Minibinder variants against a bacterial HTH arsR-type domain-containing protein

The target is an HTH arsR-type domain-containing protein from bacteria.

Target sequence: MREKSNSADMAYKVKADFLRALSHPLRLKIIEILKHGEKSVGTLVKQLGIQQSSLSRHLLALRDAGILKSRQERTTVFYSVQDHDVFHVLRPIAVMLRKKFKESESVLFNLSKE

Starting binder sequence: SKAEEIIKLAKDFLRKKNTTLKFAKRFLLIVEFVSSLYQDEFDQKEIDEVLELILKIKELIKEKQ

Predicted starting complex, target first:
């Protein structure tokens, strides 16, 4: 009985740890930027406009969680999404938030009309 | 598409010569917020272009400070 209960608790702990790794604005942005293929650390630094040390901390955390993978080619390190099913988790969140914040979209387009 | 709309707005903003610091900061916040809500629908070219435009807006703001 204890072993059966411990197995169920471990499954929820694994789920919680995965969700915790996703629970950071910069990490969510990195995952979306990598949606369509790998990018080098240098490209990510340029596109995000942040210091490499800060980026590397988040890339390592996402890799350790099994969300990203890395490969090295000569002196260049590339990151990519390890399992694209992560987007099946993130997409419903985006859909819900679009409904909640539809007014922000209207503000942006009204600014264009000055 | 939503990406095309955001890209056009960001390009038009950058083309303006008479932008105040306060307006530019507000515009950046809204562009980043709205683009993040729709980024799951962007292709790679659109993601890359939006990121580049956002960096240009940030650079403009930094120059005005």
């Amino acid at each position: 009985m204890r072993e059966k209960s411990n197995s169920a608790d471990m499954a929820y702990k694994v789920k919680a740890d995965f969700l915790r790794a996703l629970s950071h604005p910069l990490r969510l942005k990195i995952i979306e930027i990598l949606k369509h293929g790998e990018k080098s650390v240098g490209t990510l630094v340029k596109q995000l406009g942040i210091q490499q040390s800060s980026l590397s901390r988040h890339l390592l955390a996402l890799r350790d969680a099994g969300i990203l993978k890395s490969r090295q080619e000569r002196t260049t390190v590339f990151y990519s999404v390890q399992d694209h099913d992560v987007f099946h988790v993130l997409r419903p969140i985006a859909v819900m938030l679009r409904k909640k914040f539809k007014e922000s979209e209207s503000v942006l387009f009204n600014l264009s009309k000055e | 598409s939503k990406a095309e709309e955001i890209i056009k707005l960001a390009k038009d903003f950058l083309r303006k010569k008479n932008t105040t610091l306060k307006f530019a900061k507000r515009f950046l916040l809204i562009v980043e917020f709205v683009s993040s809500l729709y980024q799951d629908e962007f292709d790679q070219k659109e993601i890359d272009e939006v990121l580049e435009l956002i960096l240009k807006i940030k650079e403009l703001i930094k120059e005005k400070q």

All structures here are computed rather than measured, as is every verdict on whether a replacement strengthens binding, weakens it or leaves it alone.

Round 1 makes two replacements in the binder, E5->Q and I30->Q. The variant ranks about level with the template, meaning the best design so far, which remains the starting sequence. In helix 1, Q5 keeps the contact with target F109 and removes a negative charge near target E105. In helix 2, I30 lies against target L108, while Q30 also reaches target V107 and L111. Either both effects are small or they offset each other.

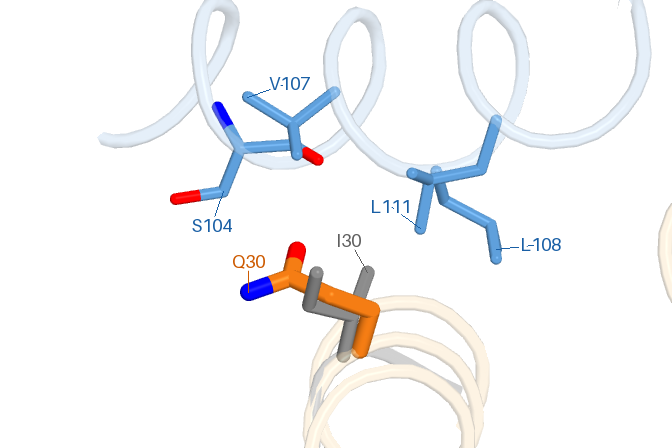
Binder replacement I30->Q, with the old side chain in gray, the new one in orange and target S104, V107, L108 and L111 in blue. Dashes in these pictures mark polar contacts in a single prediction; the text goes by what most predictions agree on, which may be fewer bonds.

Round 2 tries F42->I in the loop between binder helices 2 and 3, and it ranks lower. F42 makes a backbone hydrogen bond to target H36, whereas I42 cannot be placed reliably. Isoleucine has the same backbone atoms, so that bond alone does not explain the result. Its branched side chain may suit the shape of the loop less well.

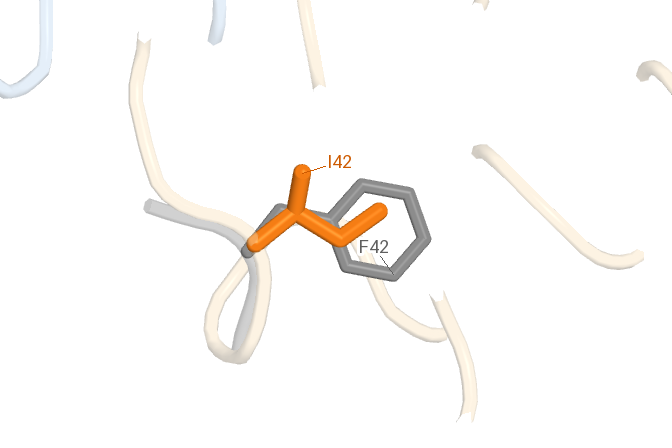
Binder replacement F42->I, with no target residue near enough to be drawn.

In round 3, L9->R in helix 1 ranks higher and becomes the template. L9 touches target L108, F109 and S112, and R9 keeps only F109. Elsewhere, binder E5 no longer sits close to the like charge of target E105, and binder V34 loses contact with target L108. Arginine can lay its long side chain against an aromatic ring, and its positive charge may also suit the acidic surroundings, which could outweigh the lost packing.

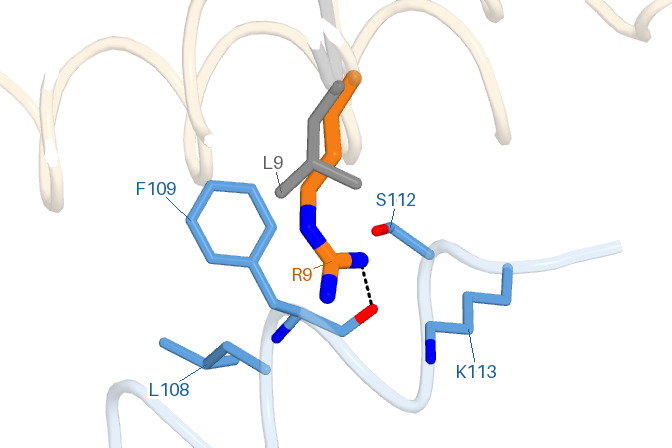
Binder replacement L9->R beside target L108, F109, S112 and K113.

Round 4 puts L55->H into helix 3, and the variant ranks below the new template. L55 rests against target Q47, but histidine finds no lasting contact with the target. Leucine probably fits the carbon portion of that glutamine better than a flat, polar ring does.

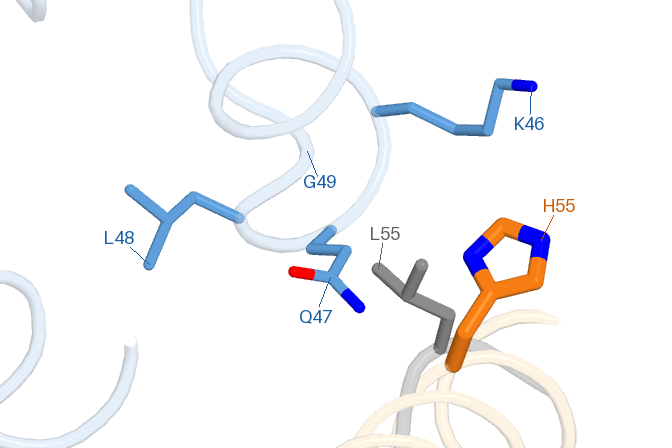
Binder replacement L55->H with target K46, Q47, L48 and G49.

With D48->M, also in helix 3, round 5 ranks far lower. D48 forms a salt bridge with target K39 and a hydrogen bond with target Q47. Methionine has no charge to pair with the lysine and is a poor hydrogen-bond partner. Losing this polar anchor is the likely cause, although the modelled position of M48 is too uncertain to interpret.

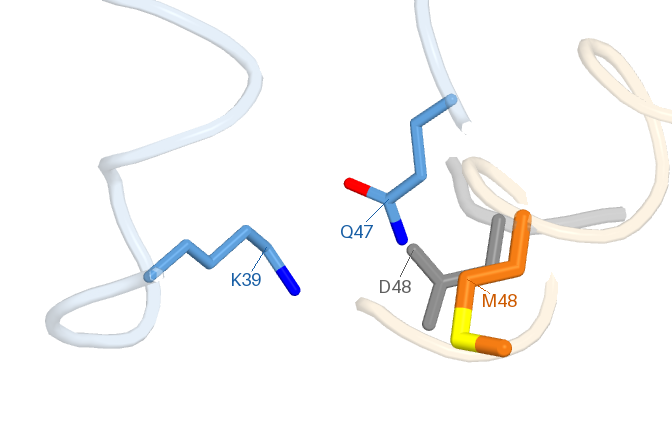
Binder replacement D48->M next to target K39 and Q47.

Round 6 tests D48->E at the same position, and it ranks lower. Glutamate preserves the salt bridge with target K39 but gives up the hydrogen bond to target Q47. A negative charge alone therefore seems insufficient, and the shorter aspartate appears to hold its carboxylate where both partners can reach it.

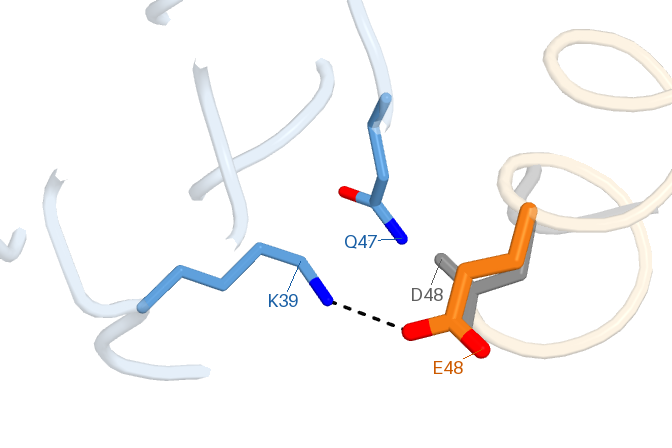
Binder replacement D48->E next to target K39 and Q47.

The replacement in round 7 is L51->Q, which ranks lower. L51 lies about a turn along helix 3 from D48, against target I33 and Q47. The prediction gives no dependable placement for Q51. A plausible reading is that a polar amide is a poor substitute for leucine in covering the target's hydrophobic isoleucine.

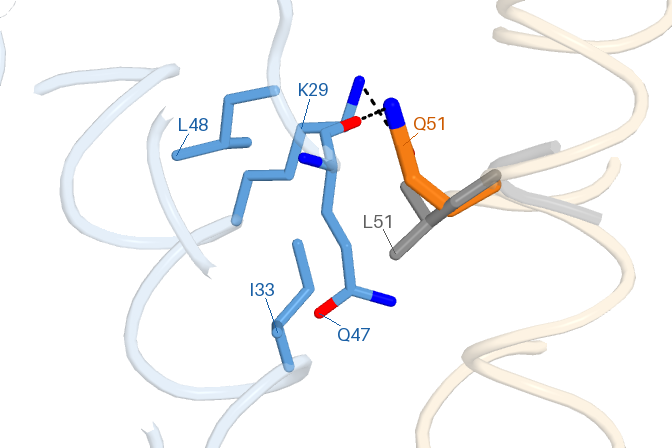
Binder replacement L51->Q among target K29, I33, Q47 and L48.

Round 8 reverses a charge with D48->K, and the design ranks lower. In place of the aspartate that pairs with target K39 and bonds to target Q47, the binder offers a lysine that would be expected to repel K39, though where it settles is unclear. Neutral, positive and longer acidic side chains have now each fallen short of aspartate, which stays in the template.

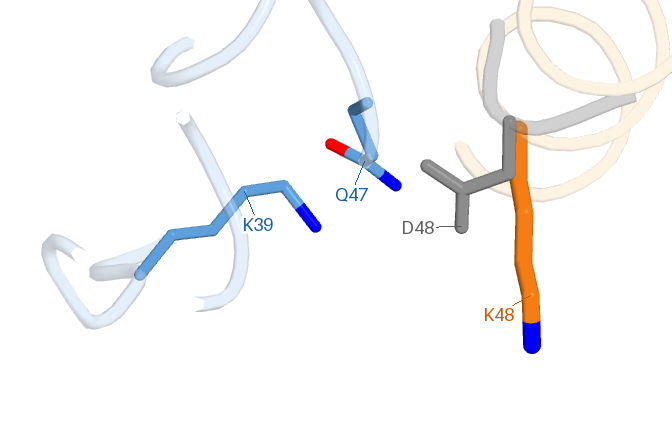
Binder replacement D48->K next to target K39 and Q47.

K2->Q, near the start of helix 1, ranks lower in round 9. The salt bridge between K2 and target E105 becomes a hydrogen bond from Q2. Since the partner is the same, the result suggests that the positive charge contributes something a neutral polar contact cannot supply.

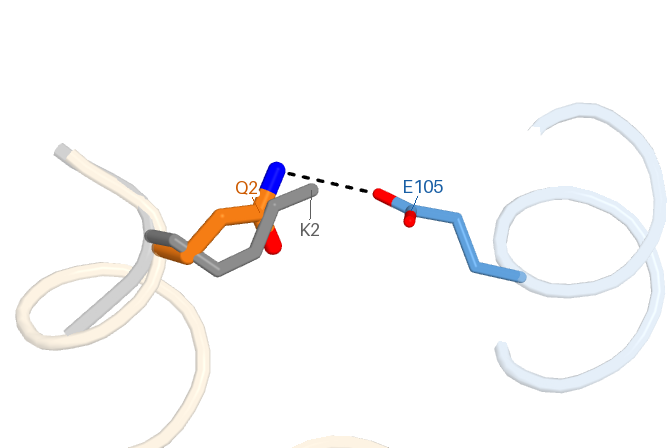
Binder replacement K2->Q with target E105.

Round 10 introduces L55->F and ranks lower. The leucine's contact with target Q47 disappears, and phenylalanine forms no stable contact in its place. Both a hydrophobic ring and the polar ring of round 4 fall behind leucine, so shape probably matters here more than hydrophobicity alone.

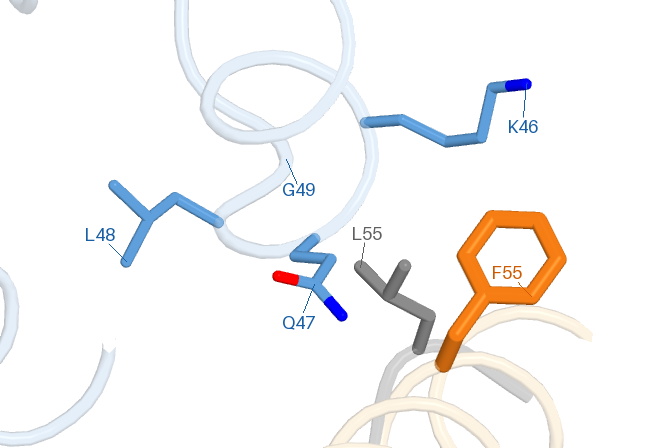
Binder replacement L55->F with target K46, Q47, L48 and G49.

Round 11 combines F23->Q and I30->Y in helix 2. The pair ranks higher, and both join R9 in the template. F23 leans on target S112, whereas Q23 hydrogen-bonds to the backbone of target K113 and touches target E114. Y30 covers target L108 and F109, as I30 does in the outgoing template.

Neighbouring binder residues gain contacts too: R26 meets target S112 and forms a salt bridge with target E114, and F27 reaches target F109. Helix 2 seems to sit better along the end of the target chain, but this round cannot apportion the gain between the two replacements.

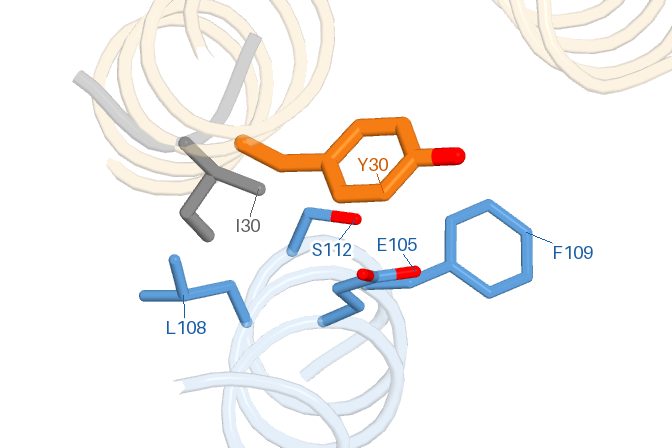
Binder replacement I30->Y beside target E105, L108, F109 and S112.

In round 12, Q39->M near the end of helix 2 ranks higher and is carried forward. Both side chains lie against target E32, and methionine may fit the carbon stem of that glutamate better. The only new contact brings binder D40 near the like charge of target E32, which would not be expected to help, so the contacts leave the gain largely unexplained.

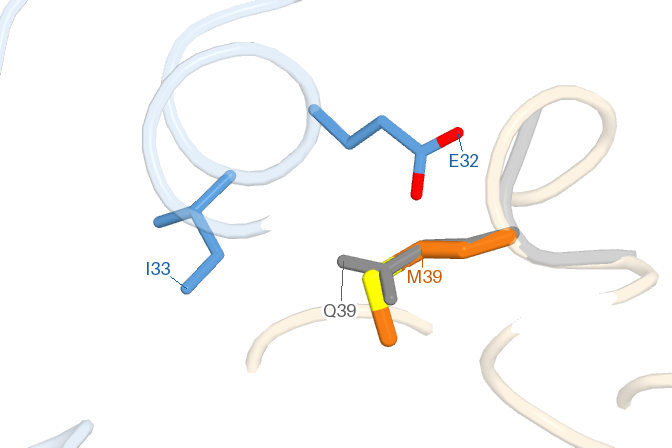
Binder replacement Q39->M with target E32 and I33.

Round 13 pairs R9->I with L51->Q, and the variant ranks far lower. I9 retains the arginine's contact with target F109. Q51 still touches target I33 but trades packing against target Q47 for a hydrogen bond to its backbone. Binder F27 also loses target F109, and binder D40 is no longer close to target E32. L51->Q ranked lower by itself on an earlier template and probably contributes here, despite the new hydrogen bond, but the share of each replacement is not settled by this round.

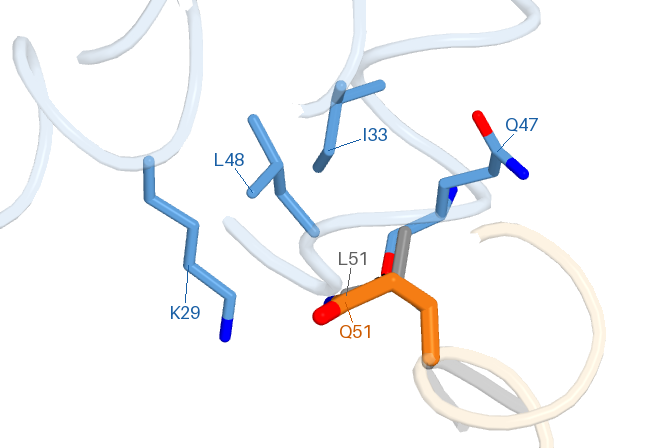
Binder replacement L51->Q among target K29, I33, Q47 and L48.

E41->R, at the end of helix 2, leaves the ranking essentially unchanged in round 14, and the template keeps E41. A salt bridge with target R98 gives way to two positive charges close together, at surprisingly little cost. Binder D40 also pairs with target R98 in the template, which may make the bridge from position 41 dispensable.

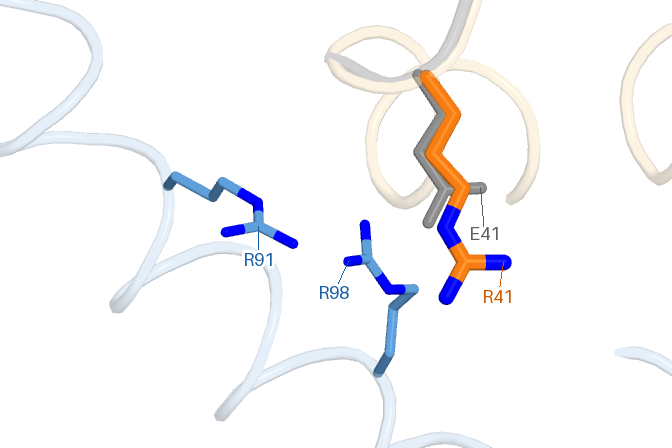
Binder replacement E41->R near target R91 and R98.

Round 15 takes R9->I alone, and it ranks lower. Isoleucine touches target F109 as arginine does, but binder F27 again loses its contact with that ring, while binder F33 gains one with target S104. Arginine now outranks both leucine and isoleucine at position 9, which points to its charge or reach as the useful feature. The drop is smaller than in round 13, consistent with both replacements contributing there.

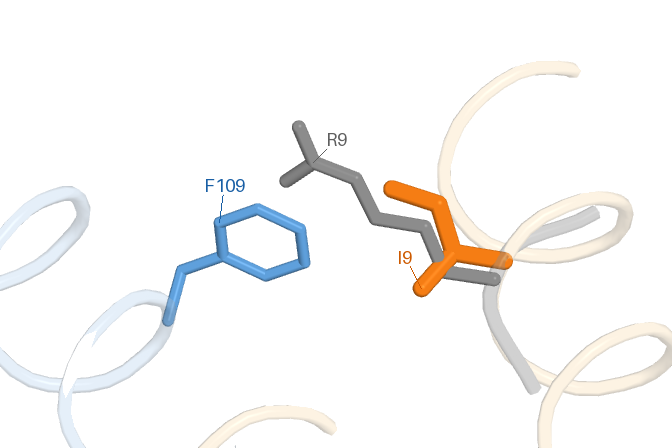
Binder replacement R9->I with target F109.

For round 16 the replacement is V34->H in helix 2, and the result ranks lower. V34 sits against target E105. Histidine keeps that contact, adds a hydrogen bond to the same residue's backbone and reaches target L108, and binder Q23 gains a bond to the backbone of target E114. However, binder Y38 loses both its packing and its hydrogen bond with target E105, and binder E5 comes near that negative charge. The larger side chain appears to disturb more than it adds.

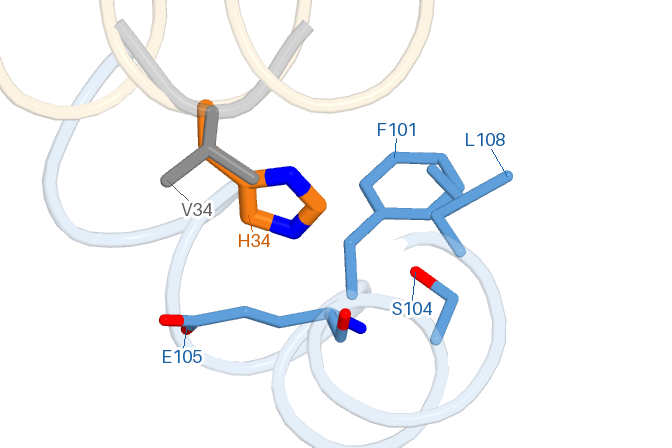
Binder replacement V34->H among target F101, S104, E105 and L108.

Y30->V ranks below the template in round 17. Valine still touches target L108 and F109, and binder V34 and L37 gain contacts with target F109 and F101, respectively. Target E114, though, loses its contact with binder Q23 and its salt bridge with binder R26. This supports a role for tyrosine in the gain of round 11, perhaps because its large ring covers more surface and helps position helix 2.

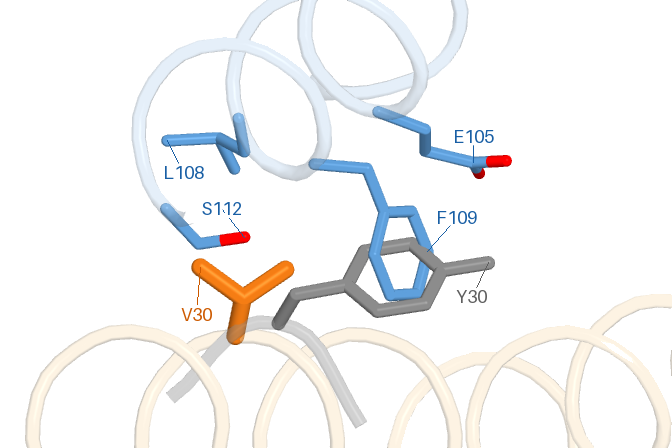
Binder replacement Y30->V beside target E105, L108, F109 and S112.

Round 18 makes R26->K in helix 2 and ranks about the same, so the template stands. Lysine keeps the packing against target L111 and S112 but lacks the arginine's hydrogen bond to the L111 backbone and its salt bridge with target E114. Meanwhile, binder Q23 shifts its hydrogen bond from the backbone of target K113 to that of E114. The arginine's polar contacts thus seem dispensable, or else are compensated.

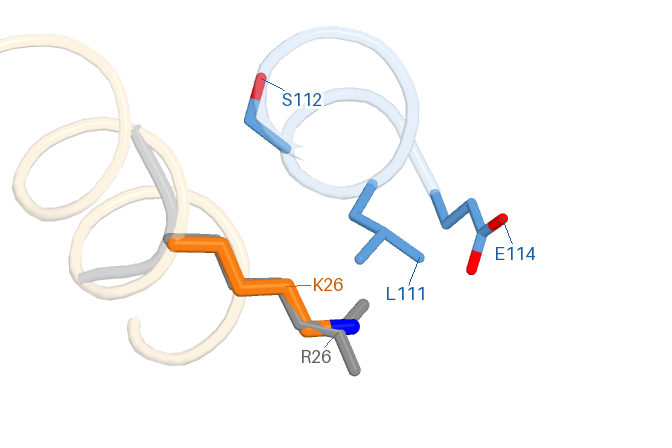
Binder replacement R26->K with target L111, S112 and E114.

In round 19, R26->I and Y38->E together rank lower. I26 stays against target L111 and S112 without the arginine's polar contacts. Y38 lies against target R98 and E105 and hydrogen-bonds to the latter, while E38 keeps the R98 contact and adds a salt bridge there, but puts a negative charge beside E105. Binder Q23 gains contacts with target S112 and the E114 backbone, and binder E41 pairs with target R91. Given the tolerance seen in round 18, position 38 is the likelier cause of the drop, although neither replacement is tested alone.

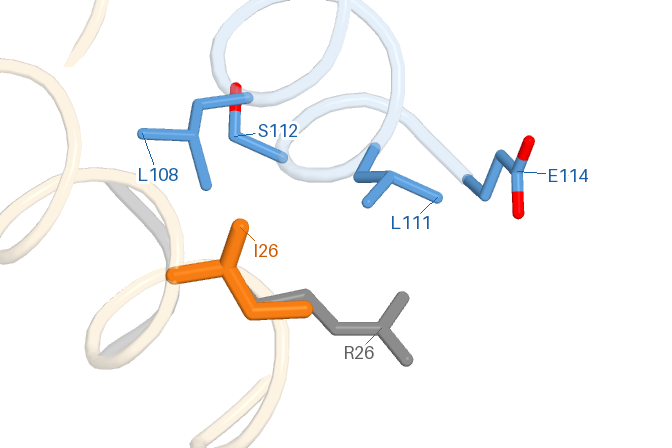
Binder replacement R26->I with target L108, L111, S112 and E114.

The best design overall is the template from round 12, which carries L9->R, F23->Q, I30->Y and Q39->M. It ranks far higher than the starting binder, and its interface is predicted with confidence.

Final binder sequence: SKAEEIIKRAKDFLRKKNTTLKQAKRFLLYVEFVSSLYMDEFDQKEIDEVLELILKIKELIKEKQ

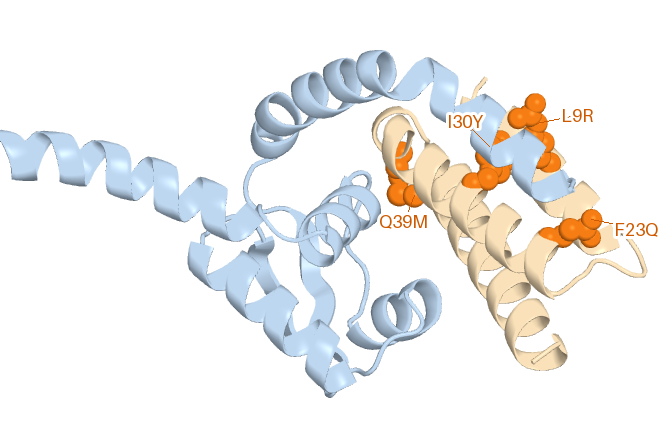
The whole final complex, with the target in pale blue, the binder in pale orange and the side chains that differ from the start as orange spheres.

Along the target's stretch from F101 to E114, the predictions favor a mix of broad packing and polar contacts. Target L108 and F109 are covered by binder R9, F27, L29, Y30 and F33. Arginine is preferred to leucine or isoleucine at binder position 9, and tyrosine to valine at 30, with Q23 favored in combination with that tyrosine. Around target E105, the preferred binder residues are a positive K2, a compact V34 and probably the hydrogen-bonding ring of Y38.

Along the target's stretch from E32 to Q47, the predictions favor closely fitted side chains. Binder position 48 calls for aspartate, which engages both target K39 and Q47. Leucine is preferred at binder positions 51 and 55, methionine over glutamine at 39, and phenylalanine over isoleucine at 42. There is more latitude at binder position 26, which accepts lysine, and at 41, which tolerates a charge reversal.

For predicted binding, the binder changes to avoid are replacing D48, removing the positive charge at 2 or 9, putting a polar amide at 51 or a ring at 55, shrinking Y30, and crowding position 34 with histidine. A new hydrogen bond or salt bridge does not by itself mean a higher rank, so each replacement is best judged together with what happens to its neighbours.